# Designing a minibinder against a DUF2383 domain-containing protein

The target is a DUF2383 domain-containing protein from Cystobacterineae.

Target sequence: MAQAGKDVETLNSFLRGEISAVETYRQAMGHIEHDVRRRTLEECLKDHEQRVEALKERIRQLDGEPAEGSGVWGVFAKVVQGGADLLGEDKAISALEEGEDKGLRDYEQNAGKVHGDLRRFVRMELLPKQKSTHKKLSHLKHTLH

Starting binder sequence: SDEDEEIERLIARARRRIRAAKELLEFLERAKRNGDVDEPDEDDIDFMIRVTERKLRLMEEFLRELERMQ

This is the structural model for those sequences.
């Protein structure tokens, strides 16, 4: 009982992070004009959207209530991203990559807070997919020279 | 001219981003004074304030440069 509630809270923390990523990618793409860069951002956006849906489904299976928004951290992330977007495409992409770093660390550091099949879900499904998304954006960032 | 229109669009965007950052700072400072935050906690709020203030200063400098170009 108490463990199931804590598992739902941990999954909702991951969910808020993924919703925040969706929001910041959507915001940033309005300021990216280079076609290859836009396509990479669209791929990363879709990756995050897929993880949002996977987390929502898992939370519902636990009879939990999926978070509907990204919370205060999401508002902060949008302000920071908005500032970066203002300063140019390379700054916008760098800010998104920092968000990917944070997202990866969040999964790595907090996977142990859930138990059983949920830990396998985080370590075997979410974390590898986040690593893949992070690589896509990191490679894009390296092409900005 | 096309350059003048682009500068005006950038000024408007910068002002909107500055306003959003100021509104966030007001919210965070109020939350800190009122206490009772579990997520984000007080250390997280302090971090967000510091980063937002730094970004705000950068955006204000950028806006001043844009205004000089008019």
């Amino acid at each position: 009982m108490a463990q199931a509630g804590k598992d739902v809270e941990t999954l909702n923390s991951f969910l808020r992070g993924e919703i925040s990523a969706v929001e910041t990618y959507r915001q940033a793409m309005g300021h990216i004009e280079h076609d290859v860069r836009r396509r990479t951002l669209e791929e990363c956006l879709k990756d995050h959207e897929q993880r949002v849906e996977a987390l929502k489904e898992r939370i519902r299976q636990l009879d939990g209530e999926p978070a509907e928004g990204s919370g205060v951290w999401g508002v902060f992330a949008k302000v920071v991203q908005g500032g970066a977007d203002l300063l140019g495409e390379d700054k916008a992409i760098s800010a998104l990559e920092e968000g990917e770093d944070k997202g990866l660390r969040d999964y790595e550091q907090n996977a142990g807070k859930v138990h059983g099949d949920l830990r396998r879900f985080v370590r075997m499904e979410l974390l590898p997919k986040q690593k893949s998304t992070h690589k896509k954006l990191s490679h894009l960032k390296h092409t900005l020279h | 001219s096309d350059e003048d229109e682009e500068i005006e669009r950038l000024i408007a965007r910068a002002r909107r981003r500055i306003r959003a950052a100021k509104e966030l700072l007001e919210f965070l400072e109020r939350a800190k004074r009122n206490g009772d935050v579990d997520e984000p906690d007080e250390d997280d709020i302090d971090f967000m304030i510091r980063v937002t203030e730094r970004k705000l200063r950068l955006m204000e400098e950028f806006l001043r440069e844009l205004e000089r170009m008019q």

All structures and effects on binding are computed predictions, presumably reasonable but not measured.

## Design 1: R17→K, E39→G

The starting binder is the first working design. Its R17, in helix 1, rests against target G82, while E39, in the loop, makes no lasting contact. With both mutations, the binder is predicted to bind about the same, and neither is kept. K17 still meets target G82 and G39 stays free, suggesting that lysine can stand in for arginine here.

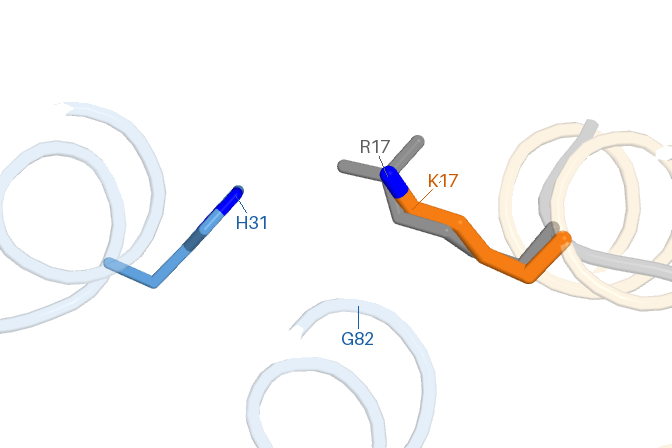
R17→K near target H31 and G82, with the old side chain gray, the new one orange and target residues blue. Here and below, any dashes link polar atoms that lie close in one sampled model; the text counts only contacts that most of the models share.

## Design 2: F47→V, K55→E

In binder helix 2, F47 lies against target W73 and F76, and K55 grazes target V80. Judged against the working design, this variant's predicted hold is looser. E55 settles against target V80, but V47 loses touch with the target, and binder A14 leaves target L86. Valine is probably too short to reach the aromatic pair, though the charge reversal may also matter.

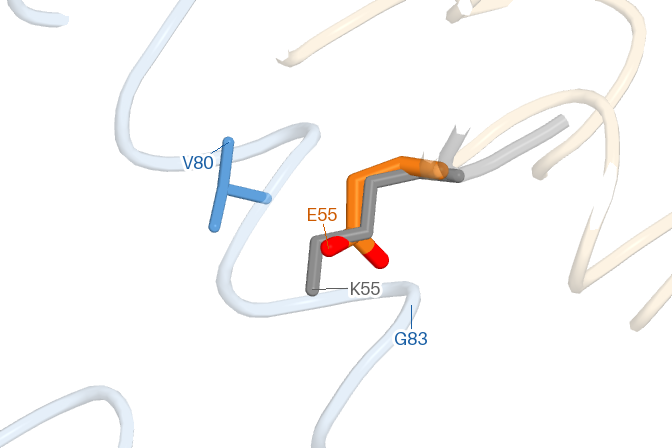
K55→E near target V80 and G83.

## Design 3: R17→L, M59→Q

Binder R17 contacts target G82, and M59, in helix 2, covers target G83 and L86. Carrying both mutations, the binder is essentially unchanged in predicted binding, so the working design stays. L17 reaches target G82 and L86, while Q59 only skims V79 and G83. Binder A14 and M48 lose target L86 and V72, respectively. Nonpolar contact gained at position 17 may offset these losses.

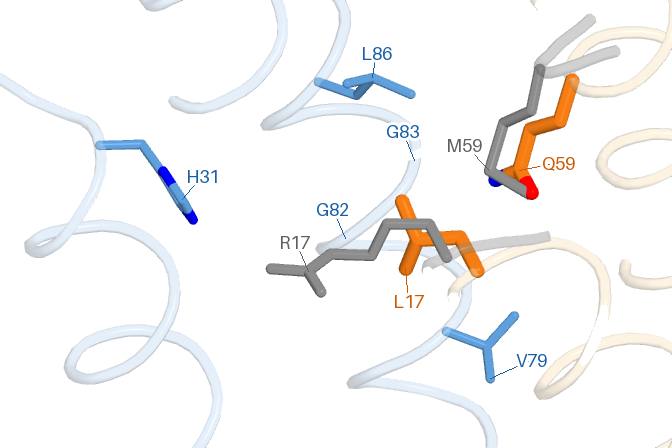
R17→L and M59→Q near target H31, V79, G82, G83 and L86.

## Design 4: R13→Y, F27→L

In binder helix 1, R13 touches target H31 and L86, and F27 touches target V72. Next to the working design, the variant is predicted to bind far worse. Y13 keeps both of arginine's partners, but L27 no longer holds target V72. The smaller side chain at 27 and the lost charge at 13 are both plausible causes.

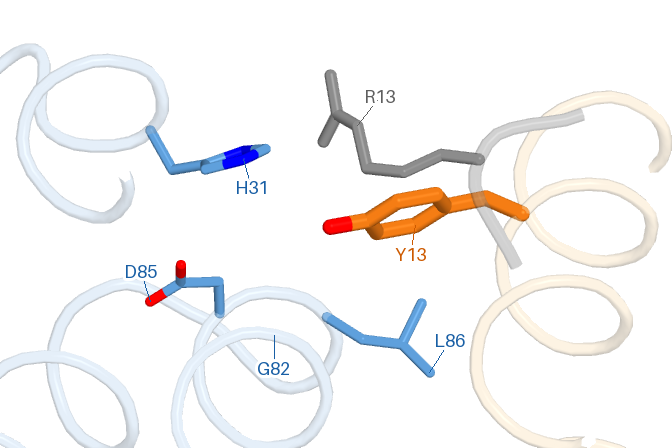
R13→Y near target H31, G82, D85 and L86.

## Design 5: R17→V, M48→P

Binder R17 meets target G82, while M48, in helix 2, spans target V72, W73 and F76. Calculations indicate that these mutations strongly disfavor complex formation. V17 makes only glancing contacts, and P48 keeps the two target aromatics but loses V72. Binder A14, P40 and D44 also lose contacts. Proline lacks the backbone NH that a helix needs and may distort helix 2.

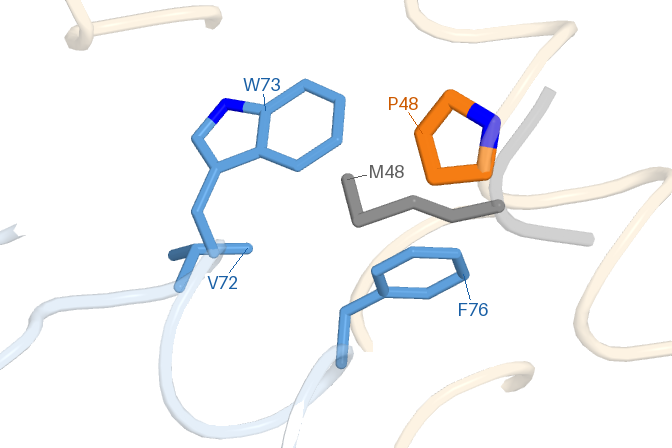
M48→P near target V72, W73 and F76.

## Design 6: A21→W, M59→Y

Binder A21, in helix 1, just brushes target V79, and M59 sits on target G83 and L86. Given these two aromatics, the binder is expected to bind far worse. It cannot be placed reliably on the target, so no contacts explain the result. One or both rings may simply be too bulky.

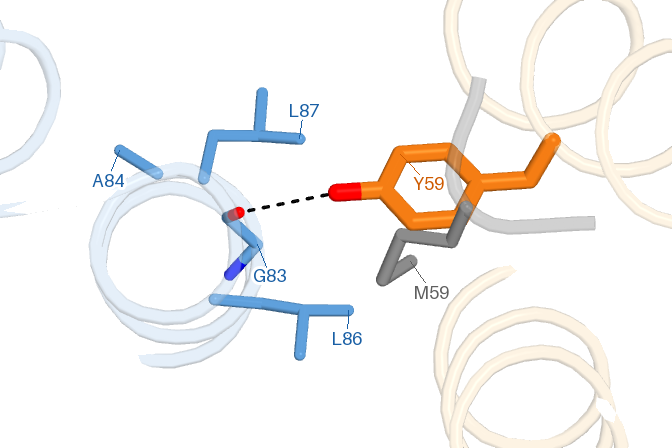
M59→Y near target G83, A84, L86 and L87.

## Design 7: R13→K, F62→Y

Binder R13 contacts target H31 and L86, and F62, late in helix 2, lies on target L86 and L87. The variant's modelled hold is looser than the working design's. K13 retains only target L86, Y62 keeps both target leucines, and binder E39 gains a hydrogen bond to target S13. Losing target H31, or bringing a hydroxyl near the leucines, may outweigh that gain.

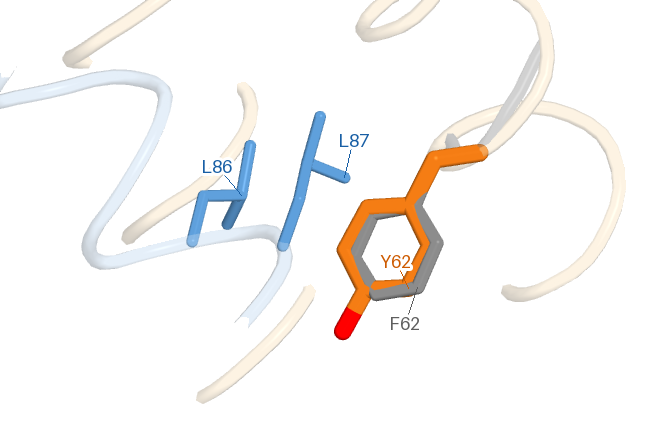
F62→Y near target L86 and L87, with the old binder overlaid on the new pose.

## Design 8: D44→I, F62→N

Binder D44, early in helix 2, touches target W73, and F62 covers target L86 and L87. With these mutations, predicted binding is impaired. I44 stays on target W73, but N62 keeps only L87. The binder shifts, forming salt bridges from R13 and R17 to target D85 and from D43 to target K102, while shedding contacts with target V72 and L86. The new charge pairs apparently cannot repay the lost nonpolar contact.

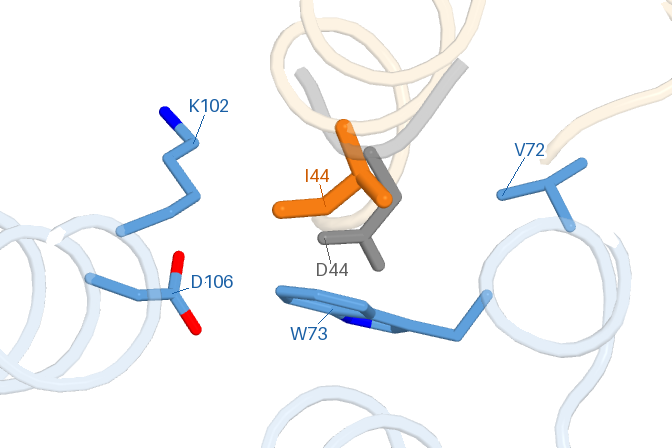
D44→I near target V72, W73, K102 and D106, with the old binder overlaid on the new pose.

## Design 9: R17→L, M48→F

Binder R17 rests on target G82, and M48 on target V72, W73 and F76. Compared with the working design, the variant is expected to bind far worse. No dependable arrangement of the complex emerges. Since L17 is tolerated in design 3, suspicion falls on the rigid ring at 48, although neither mutation is tested alone.

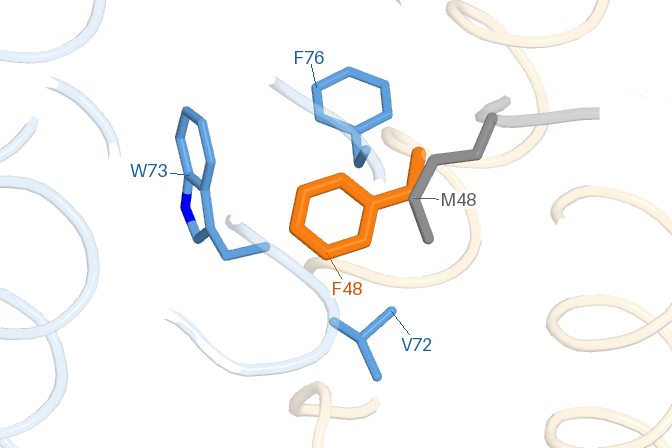
M48→F near target V72, W73 and F76.

## Design 10: P40→L, M59→L

Binder P40, in the loop, touches target V72, and M59 contacts target G83 and L86. Calculations indicate that the pair favors complex formation, and this becomes the working design. L40 reaches target V72 and W73, while L59 moves onto target L87. In the shifted pose, binder R13 and D44 form salt bridges with target D85 and K102, respectively. Binder F47 also meets target K102, though A14 leaves target L86. The leucines may seat both ends of the interface more snugly, but their separate contributions are unknown.

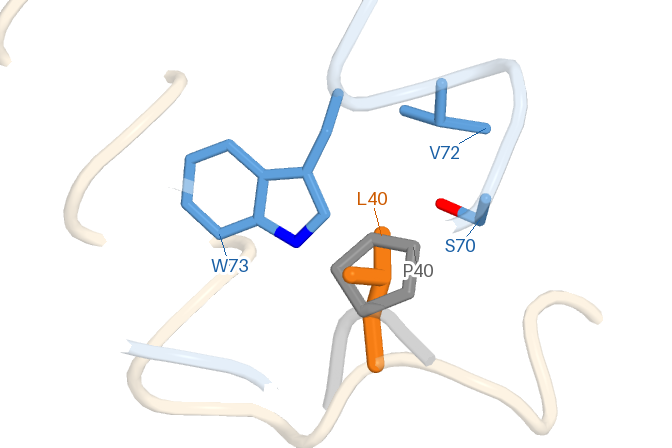
P40→L near target S70, V72 and W73, with the old binder overlaid on the new pose.

## Design 11: R13→H, L40→V

Binder R13 now pairs with target D85 and touches L86, while binder L40 covers target V72 and W73. With these shorter side chains, the binder is predicted to bind worse. H13 keeps only target L86, and V40 only target W73. Binder F27 loses target V72, and K55 loses hydrogen bonds to the target backbone. Both charge at 13 and reach at 40 may matter.

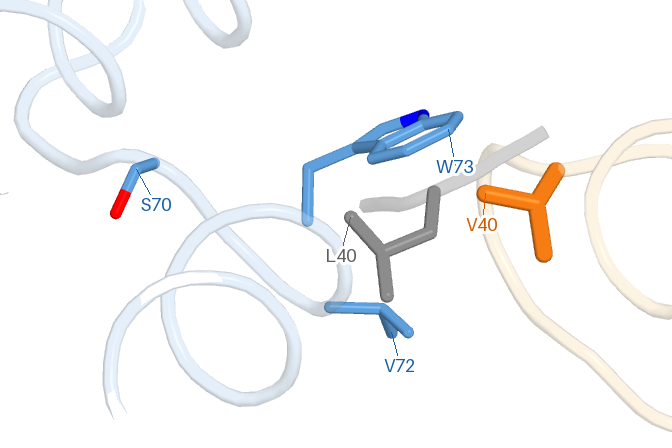
L40→V near target S70, V72 and W73.

## Design 12: M48→L, R54→H

Binder M48 contacts target V72, W73 and F76, and R54, in helix 2, forms a salt bridge with target E98. The predicted hold is neither clearly firmer nor looser, and the mutations are not kept. L48 retains all three partners, suggesting that leucine fits here, while H54 only grazes target E98. A new salt bridge from binder R17 to target D85 may compensate.

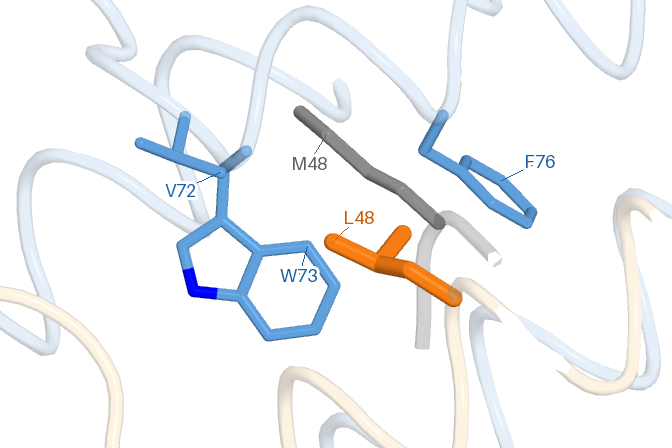
M48→L near target V72, W73 and F76.

## Design 13: E39→K, V51→Y

Binder E39 touches target S70 and makes a backbone hydrogen bond with target R16. V51, in helix 2, nestles among target F76, V80 and E98. Carrying both mutations, the binder is severely impaired in predicted binding. K39 merely brushes target E9, while Y51 keeps its neighbors and hydrogen-bonds to target E98. Despite gains elsewhere, binder R13 loses its salt bridge and K55 its bonds to the target backbone. Tyrosine may crowd the interface, and target R16 may repel the new lysine.

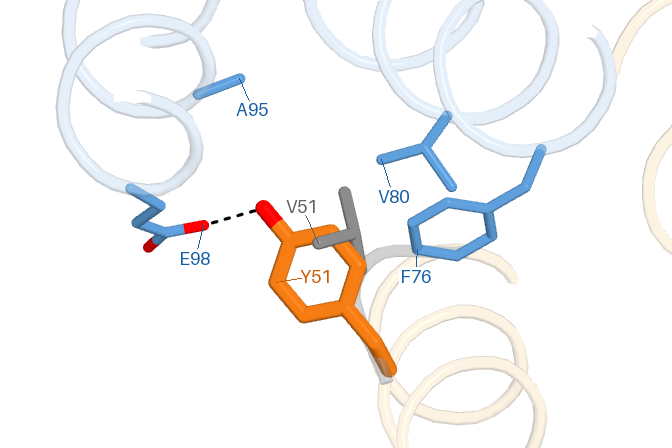
V51→Y near target F76, V80, A95 and E98.

## Design 14: M48→F, K55→V

Binder M48 spans target V72, W73 and F76. K55 hydrogen-bonds to the backbone of target V80 and G82 and leans on V80 and L87. Next to the working design, the variant is predicted to bind worse. F48 keeps methionine's partners, but binder L40 and D44 lose target W73, perhaps crowded out by the ring. V55 touches target G83, and its side chain cannot donate lysine's hydrogen bonds.

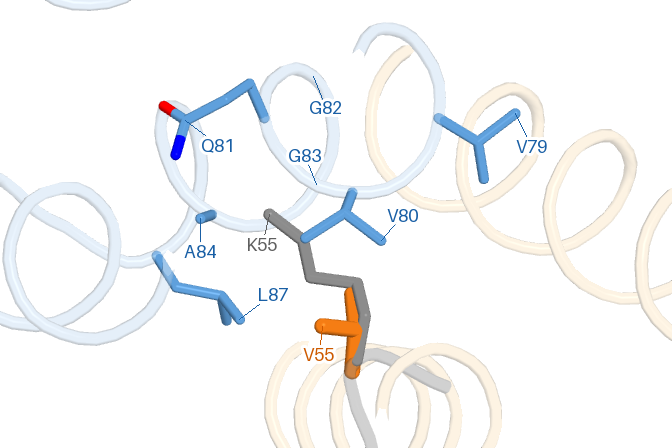
K55→V near target V80, G82, G83 and L87.

## Design 15: L10→A, L59→K

Binder L10, in helix 1, lightly touches target L86, and L59 rests on target L87. Calculations indicate that the mutations strongly disfavor the complex. A10 falls out of contact, and K59 trades target L87 for hydrogen bonds to the backbone of V79 and G82. Binder K55 loses its bonds to target V80 and G82, turning to the backbone of target K91. The two binder lysines may compete for one site while giving up nonpolar contact.

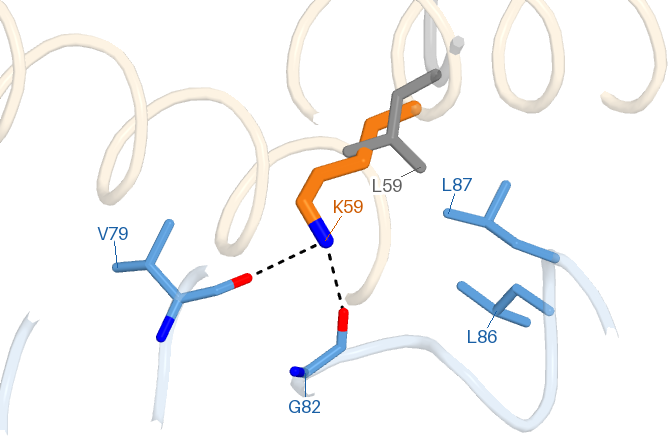
L59→K near target V79, G82, L86 and L87.

## Design 16: F47→I, K55→D

Binder F47 contacts target W73, F76, E98, G99 and K102, and K55 bonds to the backbone of target V80 and G82. Given both mutations, the binder is expected to bind worse. I47 has no persistent partner, D55 keeps only a contact with target V80, and binder R13 loses its salt bridge. Isoleucine probably lacks the ring's reach, and aspartate cannot donate to backbone carbonyls.

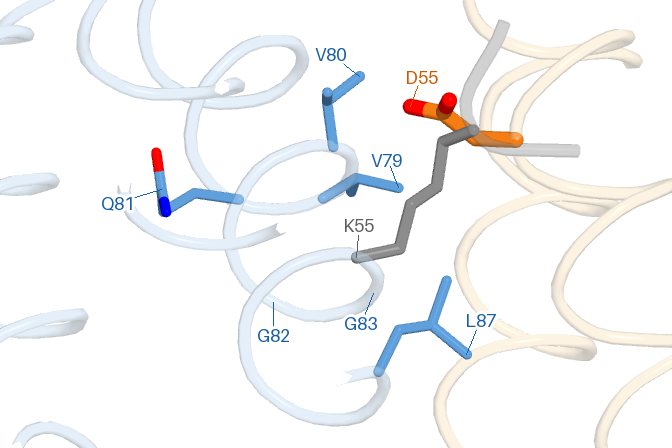
K55→D near target V80, G82, G83 and L87.

## Design 17: R54→K, F62→L

Binder R54 pairs with target E98, and F62 covers target L86 and L87. Judged against the working design, the variant's predicted hold is firmer, and both mutations are kept. K54 preserves the salt bridge and also lies along target E98. L62 retains both target leucines, and binder L58 gains target L87. The smaller nonpolar residue at 62 may let the helix settle closer, though K54 could equally contribute.

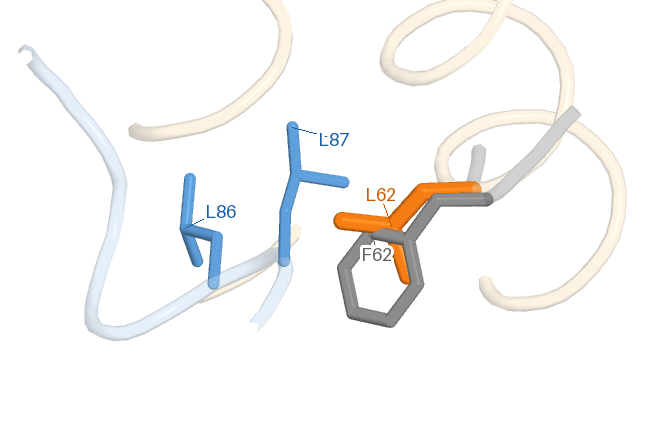
F62→L near target L86 and L87.

## The final design

Design 17 is the best overall. It carries P40→L, R54→K, M59→L and F62→L, and is predicted to bind far better than the starting binder, with a confidently modelled interface.

Final sequence: SDEDEEIERLIARARRRIRAAKELLEFLERAKRNGDVDELDEDDIDFMIRVTEKKLRLLEELLRELERMQ

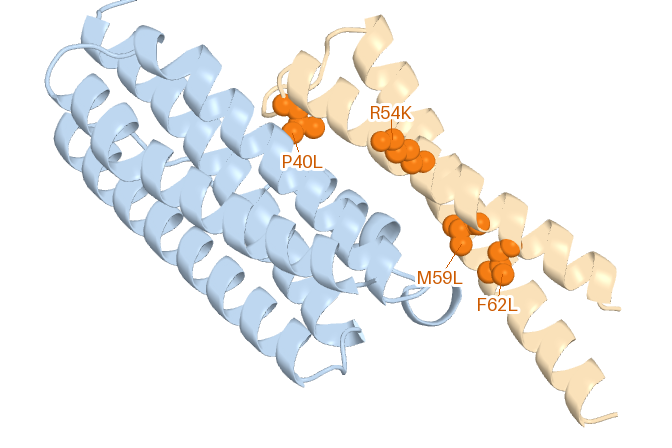
The whole final complex, with the target pale blue, the binder pale orange and side chains that differ from the start as orange spheres.

## What this target wants

The predictions favor a binder that covers two nonpolar patches, though paired mutations leave individual roles inferred. Around target V72, W73 and F76, they favor phenylalanine at binder positions 27 and 47, leucine at 40, methionine or leucine at 48, and a compact valine at 51. At target L86 and L87, they favor binder leucines at 58, 59 and 62.

The favored polar contacts are hydrogen bonds from binder K55 to the backbone of target V80 and G82, and salt bridges from R13 to target D85, R50 and K54 to target E98, and D43 and D44 to target K102.

The predictions argue against proline or phenylalanine at binder position 48, large aromatics at 21, 51 or 59, and shorter side chains at 13, 27, 40, 47 or 55. They also disfavor lysine at 39 or 59 and polar groups at 62. Extra salt bridges seem a poor trade when they cost coverage of the nonpolar patches.